Engineer: The target is an OB domain-containing protein from Thermomicrobium.

Target sequence: MVEVRGVVRSVRSRFTFDGRPCLFINFGNYYDGDFYVVIWQEALEELAARKWDEAALRPALNGELVSVTGLLDVHRAGNRVNPQIHYREPGQIVVLRPPQRGGNIVI

Starting minibinder: VPDEDDEDDADWDRVLAYLRLLNSGSLSPEERAEFFRALLRSSRPLRRIFRRINRTAEVRVTPP

The predicted pose of the binder on its target:
Amino acid sequence: MVEVRGVVRSVRSRFTFDGRPCLFINFGNYYDGDFYVVIWQEALEELAARKWDEAALRPALNGELVSVTGLLDVHRAGNRVNPQIHYREPGQIVVLRPPQRGGNIVI
Amino acid sequence: VPDEDDEDDADWDRVLAYLRLLNSGSLSPEERAEFFRALLRSSRPLRRIFRRINRTAEVRVTPP
Repeated sequence: MVEVRGVVRSVRSRFTFDGRPCLFINFGNYYDGDFYVVIWQEALEELAARKWDEAALRPALNGELVSVTGLLDVHRAGNRVNPQIHYREPGQIVVLRPPQRGGNIVI
Repeated sequence: VPDEDDEDDADWDRVLAYLRLLNSGSLSPEERAEFFRALLRSSRPLRRIFRRINRTAEVRVTPP
């Protein structure tokens, strides 16, 4: 189990090869081999049921200091290797906010 | 710019196999953390992954 803490640079909607939706939460640049969080279709559906659809997630995450806890994985595509965490269950993502801004947001 | 000639497919395959084993759920959280820390000490590819994460964020191994 690892924790990764950083500022979210972008939230991008993607599709798998077979057309299934997924979401990438980038802490850097994907093409530079930087770390990201991936949310597959099943977890996206669970998030949406909890009112955390992409329209809610994007403003909550973009530019914010975020802590992600999960199992470390690695994605390989040709020559590119990206470290990643799969979002799978509530509580893995925490937006770190001071109390003056409403405190932490647990996703 | 990192030199691509330093990348070894066998080393990556070994790291991926270890990560799959760690993520399989057959180990307790404490056993998983201990095994992961030992792997981090002995695996150059895994340490390189940590350095890559640290380019844009801070990574740490969490207690179980």

Analyst: All structures and binding outcomes here come from a model, and none has been measured.

Engineer: With the starting binder as the template, what does p.Leu19Tyr + p.Arg55Tyr + p.Arg60Tyr do?

Analyst: Predicted affinity falls. Tyr19 gains hydrogen bonds to the backbone of target Met1 and Leu72, but replacing the arginines removes their salt bridges, from position 55 to target Asp34 and from 60 to target Glu3. Binder Arg52 takes over the Asp34 pairing while releasing target Val81. The lost charges may outweigh the gains, and the template stays.

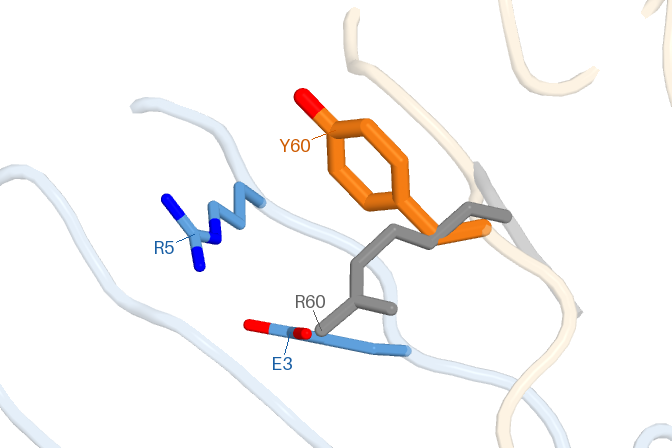
Binder p.Arg60Tyr beside target Glu3 and Arg5, with the old side chain gray, the new one orange and target residues blue. Each close-up shows one of several predicted models, with close polar atoms joined by dashes; the text counts only contacts that most of the models share.

Engineer: What about p.Leu16Glu?

Analyst: It is predicted to be harmless, with no clear gain. Like the leucine, Glu16 lies against target Val74, and it adds a salt bridge to target Arg76. Binder Asp9 and Asp13 already pair with that arginine, which may limit the benefit. The mutation is not kept.

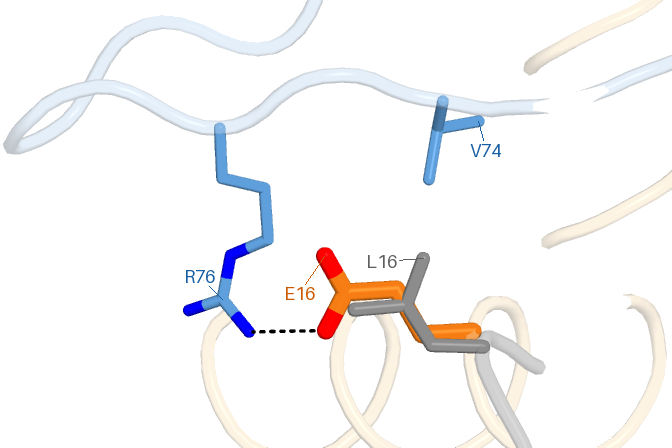
Binder p.Leu16Glu with target Val74 and Arg76.

Engineer: How does p.Glu4Arg + p.Arg55Gly + p.Ala57Trp fare?

Analyst: The binder is far less likely to bind, by the model, and cannot be placed reliably. In the template, Arg55 holds target Asp34 and the backbone of Asp32, which glycine has no side chain to reach. Tryptophan may also crowd the spot where Ala57 skims target Val4 and Phe27. Binder Glu4 has no lasting contact to lose. The set is dropped.

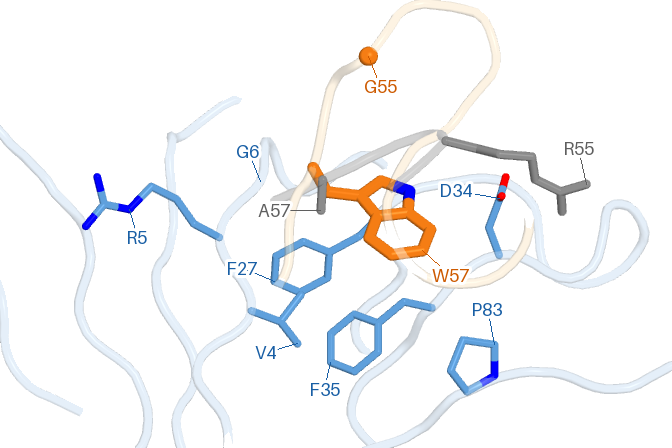
Binder p.Ala57Trp and p.Arg55Gly near target Val4, Phe27 and Asp34.

Engineer: And p.Ile53Glu + p.Arg60Lys?

Analyst: This pair is predicted to destabilize the complex severely, so the template stands. No trustworthy arrangement emerges. Binder Ile53 normally nestles among target Val4, Phe35 and Pro83, where burying a charge should be costly. Lysine keeps the positive charge that suits target Glu3, so I suspect position 53 more, though the two are not separated.

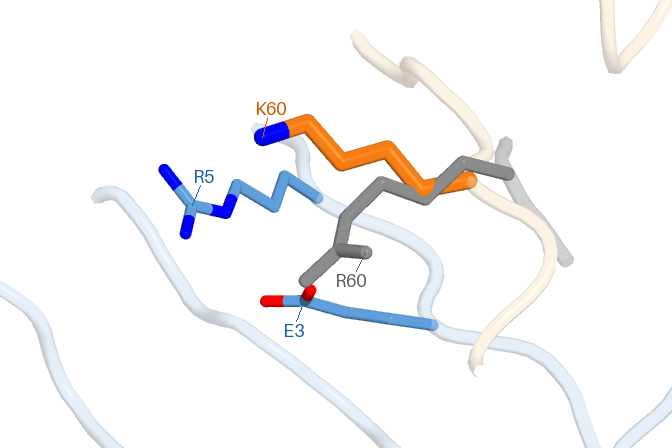
Binder p.Arg60Lys beside target Glu3 and Arg5.

Engineer: What happens with p.Asp13Ser + p.Arg32Ser + p.Ile53Lys?

Analyst: Predicted affinity decreases sharply, again without a dependable binding position, and nothing is kept. Ser13 cannot reproduce the salt bridge to target Arg76, while binder Arg32 only grazes target Leu71 to begin with. Lys53 brings the opposite charge from the last round to the same hydrophobic patch, which suggests that neither sign suits it.

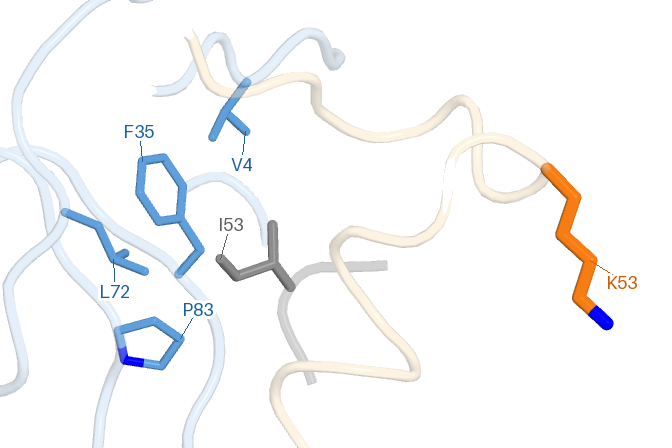
Binder p.Ile53Lys, laid onto the earlier design's pose, with target Val4, Phe35, Leu72 and Pro83.

Engineer: Where does p.Glu4Gln + p.Ile53Asn lead?

Analyst: It is predicted to be very harmful and is discarded. The binder's placement is again uncertain. Since its Glu4 makes no regular contact, the likelier cause is uncharged but polar Asn53. All three substitutions at 53 fit a need for a hydrophobic side chain, although each comes with other mutations.

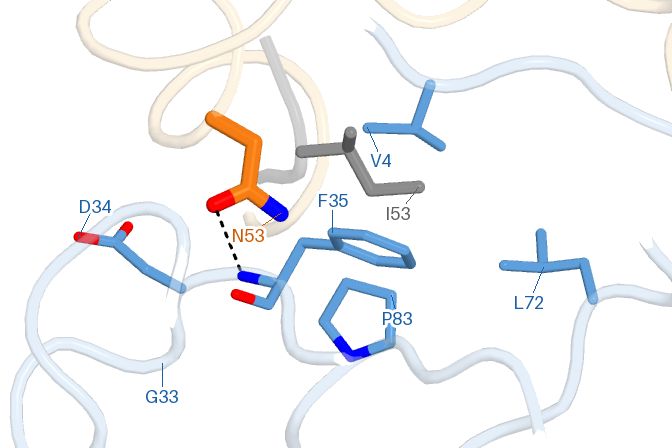
Binder p.Ile53Asn near target Val4, Phe35, Leu72 and Pro83.

Engineer: What does p.Thr62Val + p.Pro64Gln do?

Analyst: Predicted affinity rises. Val62 keeps the backbone pairing with target Met1 and stays against Met1 and Val2, giving up threonine's side-chain hydrogen bond and its contact with target Glu3. Gln64 now rests on Met1, where proline had no persistent contact. Better cover for this hydrophobic end of the target may explain the gain, and the pair enters the template.

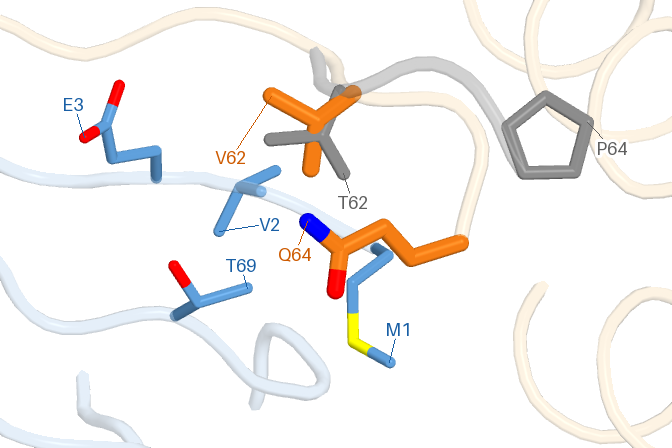
Binder p.Thr62Val and p.Pro64Gln with target Met1, Val2, Glu3 and Thr69.

Engineer: How about p.Leu39Ser + p.Thr56Val + p.Val61Leu?

Analyst: By the model, this variant is less likely to bind. Val56 retains target Phe27 and Asp34 but loses Gly28. Position 39 stays off the interface, and 61 stays marginal. A few contacts appear elsewhere, but binder Asp13 loses its salt bridge and binder Phe36 leaves target Val2. Ser39 might also weaken the binder's own fold. The template is unchanged.

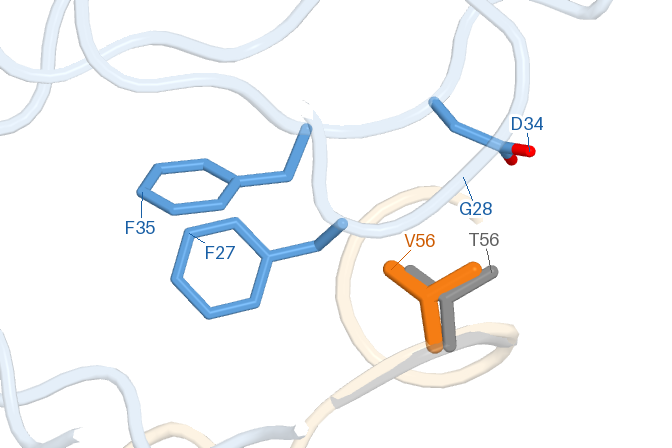
Binder p.Thr56Val with target Phe27, Gly28, Asp34 and Phe35.

Engineer: And p.Asp3Glu + p.Phe35Leu + p.Ile49Leu?

Analyst: Together they are predicted to stabilize the complex, and all are carried forward. Binder positions 3 and 35 make no sustained target contact, and Leu49 covers target Leu72, Val74 and Pro83 just as isoleucine does. However, binder Leu19 now reaches target Asp73, and binder Ile53 reaches Leu72. The helices may settle more snugly, but no single mutation can take the credit.

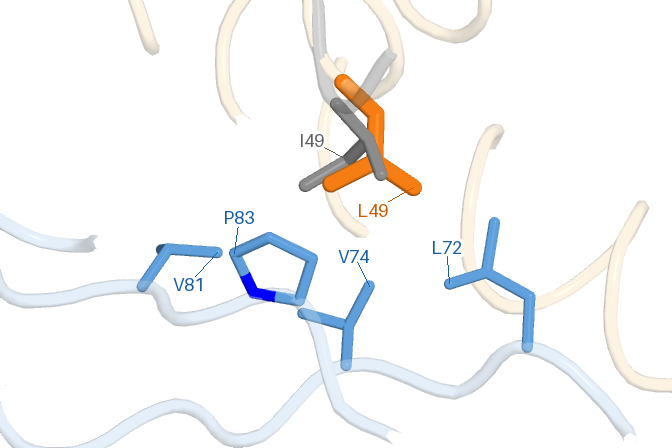
Binder p.Ile49Leu with target Leu72, Val74, Val81 and Pro83.

Engineer: What comes of p.Phe50Val?

Analyst: Predicted affinity falls steeply. The phenylalanine ring leans on target Leu72, and valine loses that contact, probably because it is too short. With only one mutation involved, this suggests that hydrophobic character alone is insufficient here and that reach matters too. Phe50 stays.

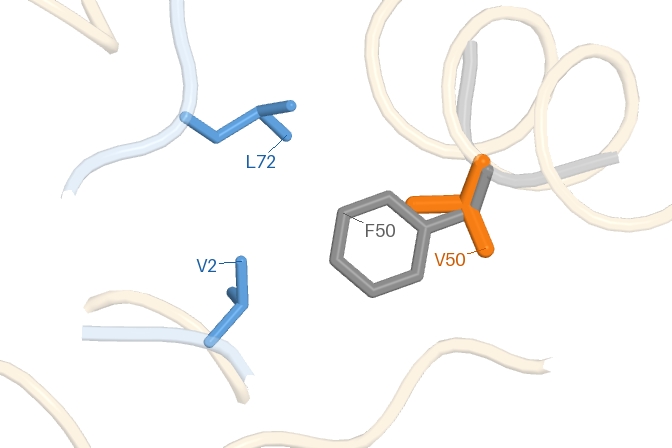
Binder p.Phe50Val near target Val2 and Leu72.

Engineer: How does p.Leu49Tyr + p.Arg52Leu + p.Arg60Glu turn out?

Analyst: It is predicted to be strongly harmful and is set aside. Tyr49 trades contact with target Leu72 for a hydrogen bond to the target's Asp73 backbone. Leu52 cannot make arginine's hydrogen bond to the backbone of target Val81. Glu60 pairs with target Arg5 but sits near the like charge of Glu3. Binder Ile53 also slips off target Val4 and Phe35, so the hydrophobic center appears disturbed.

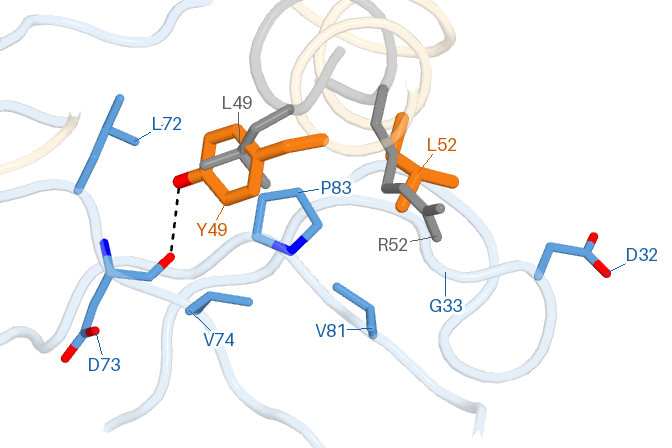
Binder p.Arg52Leu and p.Leu49Tyr near target Gly33, Leu72, Asp73, Val74, Val81 and Pro83.

Engineer: What about p.Val59Leu?

Analyst: The binder becomes much less likely to bind, by the model. Val59 sits in the binder's strand, against target Val2 and Val4, whereas leucine only brushes Glu3 and Val4. Binder Leu19 and Leu49 also lose target Leu72. Valine's compact, beta-branched shape favors strands and probably fits this space better, so it remains.

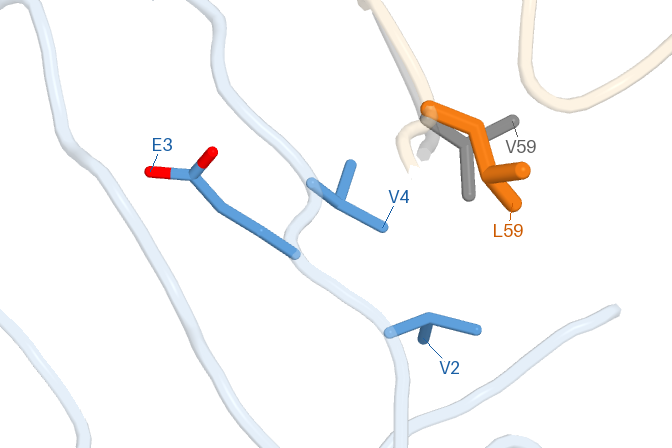
Binder p.Val59Leu beside target Val2, Glu3 and Val4.

Engineer: And p.Arg32Glu + p.Arg55Gln?

Analyst: Predicted affinity decreases, and the template holds. Binder position 32 loses only a faint touch on target Met1. Gln55 loses the salt bridge to target Asp34 and the hydrogen bond to the target's Asp32 backbone, and binder Asp9 parts from target Arg76. Like the tyrosine and glycine variants, this is consistent with a preference for positive charge at 55.

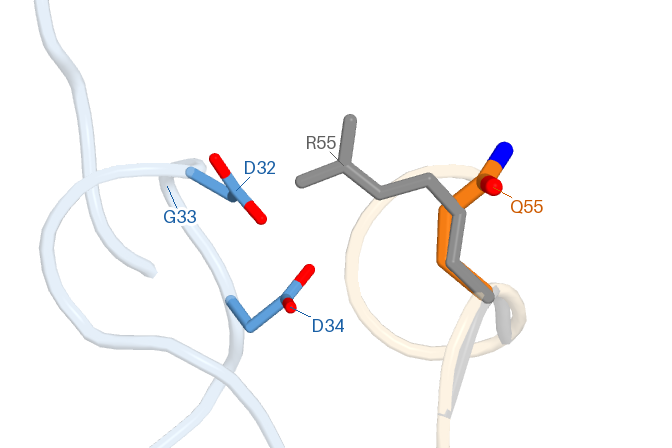
Binder p.Arg55Gln with target Asp32, Gly33 and Asp34.

Engineer: What is the effect of p.Phe36Ser + p.Arg52Ile?

Analyst: The pair is predicted to destabilize the complex greatly. Ser36 gives up the ring's contacts with target Val2 and Leu72. Ile52 still touches target Pro83 but loses Gly33 and the hydrogen bond to Val81. Both lost hydrophobic cover and the missing polar anchor could contribute, and neither mutation is kept.

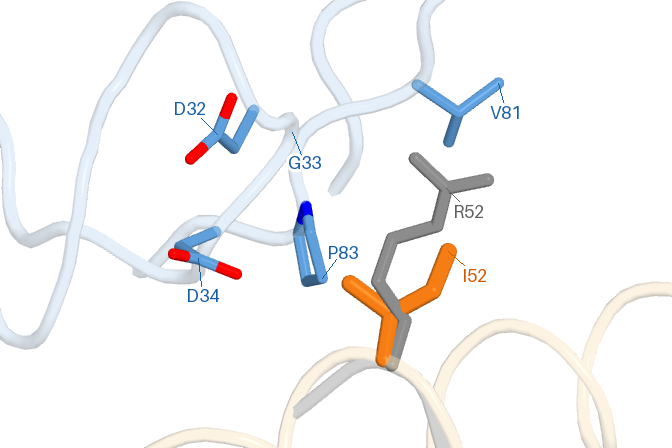
Binder p.Arg52Ile near target Gly33, Val81 and Pro83.

Engineer: What does p.Leu16Glu do on the present template?

Analyst: This time it is predicted to be helpful, and it joins the template. Leu16 here has only glancing contact with the target, while Glu16 lies along target Val74 and Arg76 and forms a salt bridge with the arginine. In the earlier round, leucine already sat well against Val74, so there may now be less to lose by replacing it.

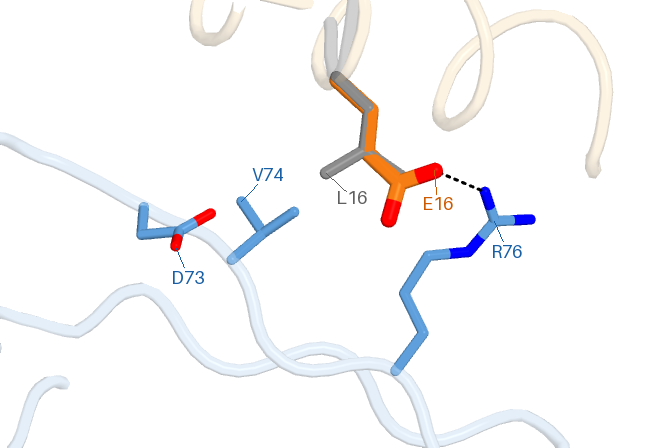
Binder p.Leu16Glu with target Asp73, Val74 and Arg76.

Engineer: How does p.Asp9Ser + p.Leu19Gln + p.Thr56Arg fare?

Analyst: Predicted affinity falls a long way, so the set is rejected. Ser9 loses the salt bridge to target Arg76, and Gln19 exchanges side-chain packing for a hydrogen bond to the backbone of target Leu72. Arg56 pairs with target Asp34 but abandons Phe27 and Gly28. Binder Trp12 leaves target Arg76 and Val81, and Glu16 nears the like charge of target Asp73. The new polar bonds apparently cannot repay these losses.

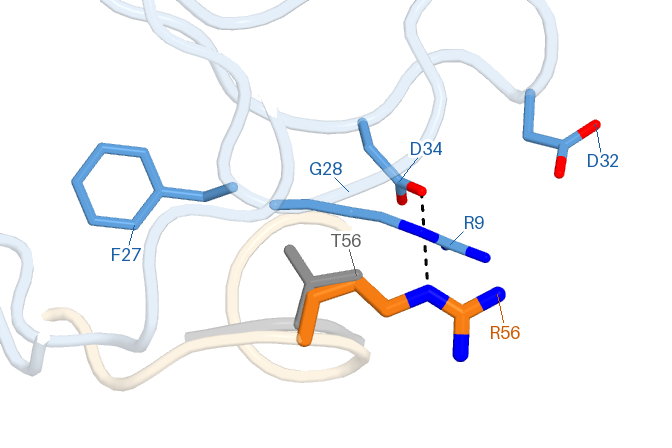
Binder p.Thr56Arg near target Phe27, Gly28, Asp32 and Asp34.

Engineer: And p.Val61Thr?

Analyst: It is predicted to be harmful, and valine stays. Either residue makes only slight contact with target Met1 and Val2, so direct contacts do not explain the result. Binder Phe36 does lose target Leu72, which hints at an indirect shift.

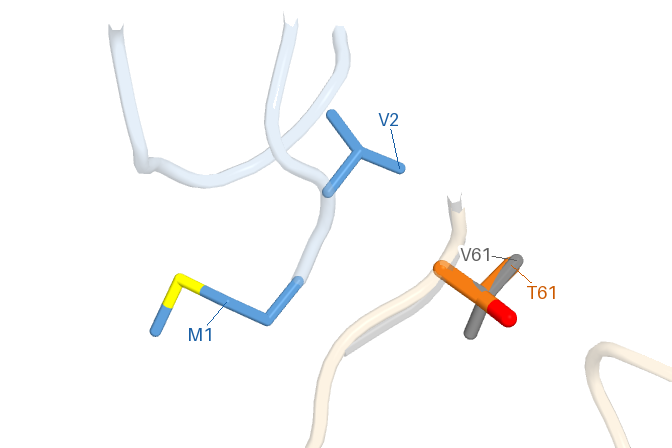
Binder p.Val61Thr near target Met1 and Val2.

Engineer: Which design comes out best overall?

Analyst: The one carrying p.Asp3Glu + p.Leu16Glu + p.Phe35Leu + p.Ile49Leu + p.Thr62Val + p.Pro64Gln. By the model, it is far more likely to bind than the starting binder, and its interface is predicted with confidence.

Final sequence: VPEEDDEDDADWDRVEAYLRLLNSGSLSPEERAELFRALLRSSRPLRRLFRRINRTAEVRVVPQ

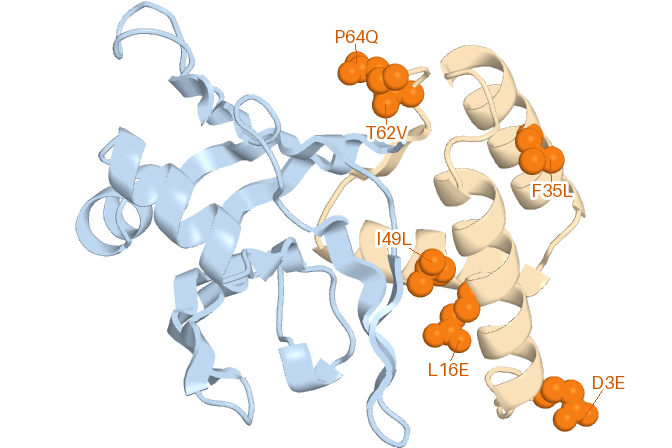
The whole final complex, with the target pale blue, the binder pale orange and side chains that differ from the start as orange spheres.

Engineer: What does this target want from a binder?

Analyst: The predictions favor a well-fitted hydrophobic center. Binder Leu19, Phe36, Leu49, Phe50 and Ile53 surround target Leu72, with Ile53 also covering Val4, Phe35 and Pro83. Next to them, a binder strand pairs through its backbone with the target's first residues, placing compact Val59 against Val2 and Val4, and Val62 and Gln64 against Met1.

Around that center, they favor matched charges: acidic binder residues at 9, 13 and 16 for target Arg76, Arg55 for target Asp34, and Arg60 for target Glu3. Binder Trp12 and Arg52 hold the region around target Val81, and small Thr56 fits against target Phe27 and Gly28.

The clearest things to avoid are shrinking Phe50 to valine, enlarging Val59 to leucine and putting threonine at 61, each tested alone. Combined mutations also argue against polar or charged residues at 53, removing the interface arginines, and trading hydrophobic packing for an extra hydrogen bond or salt bridge.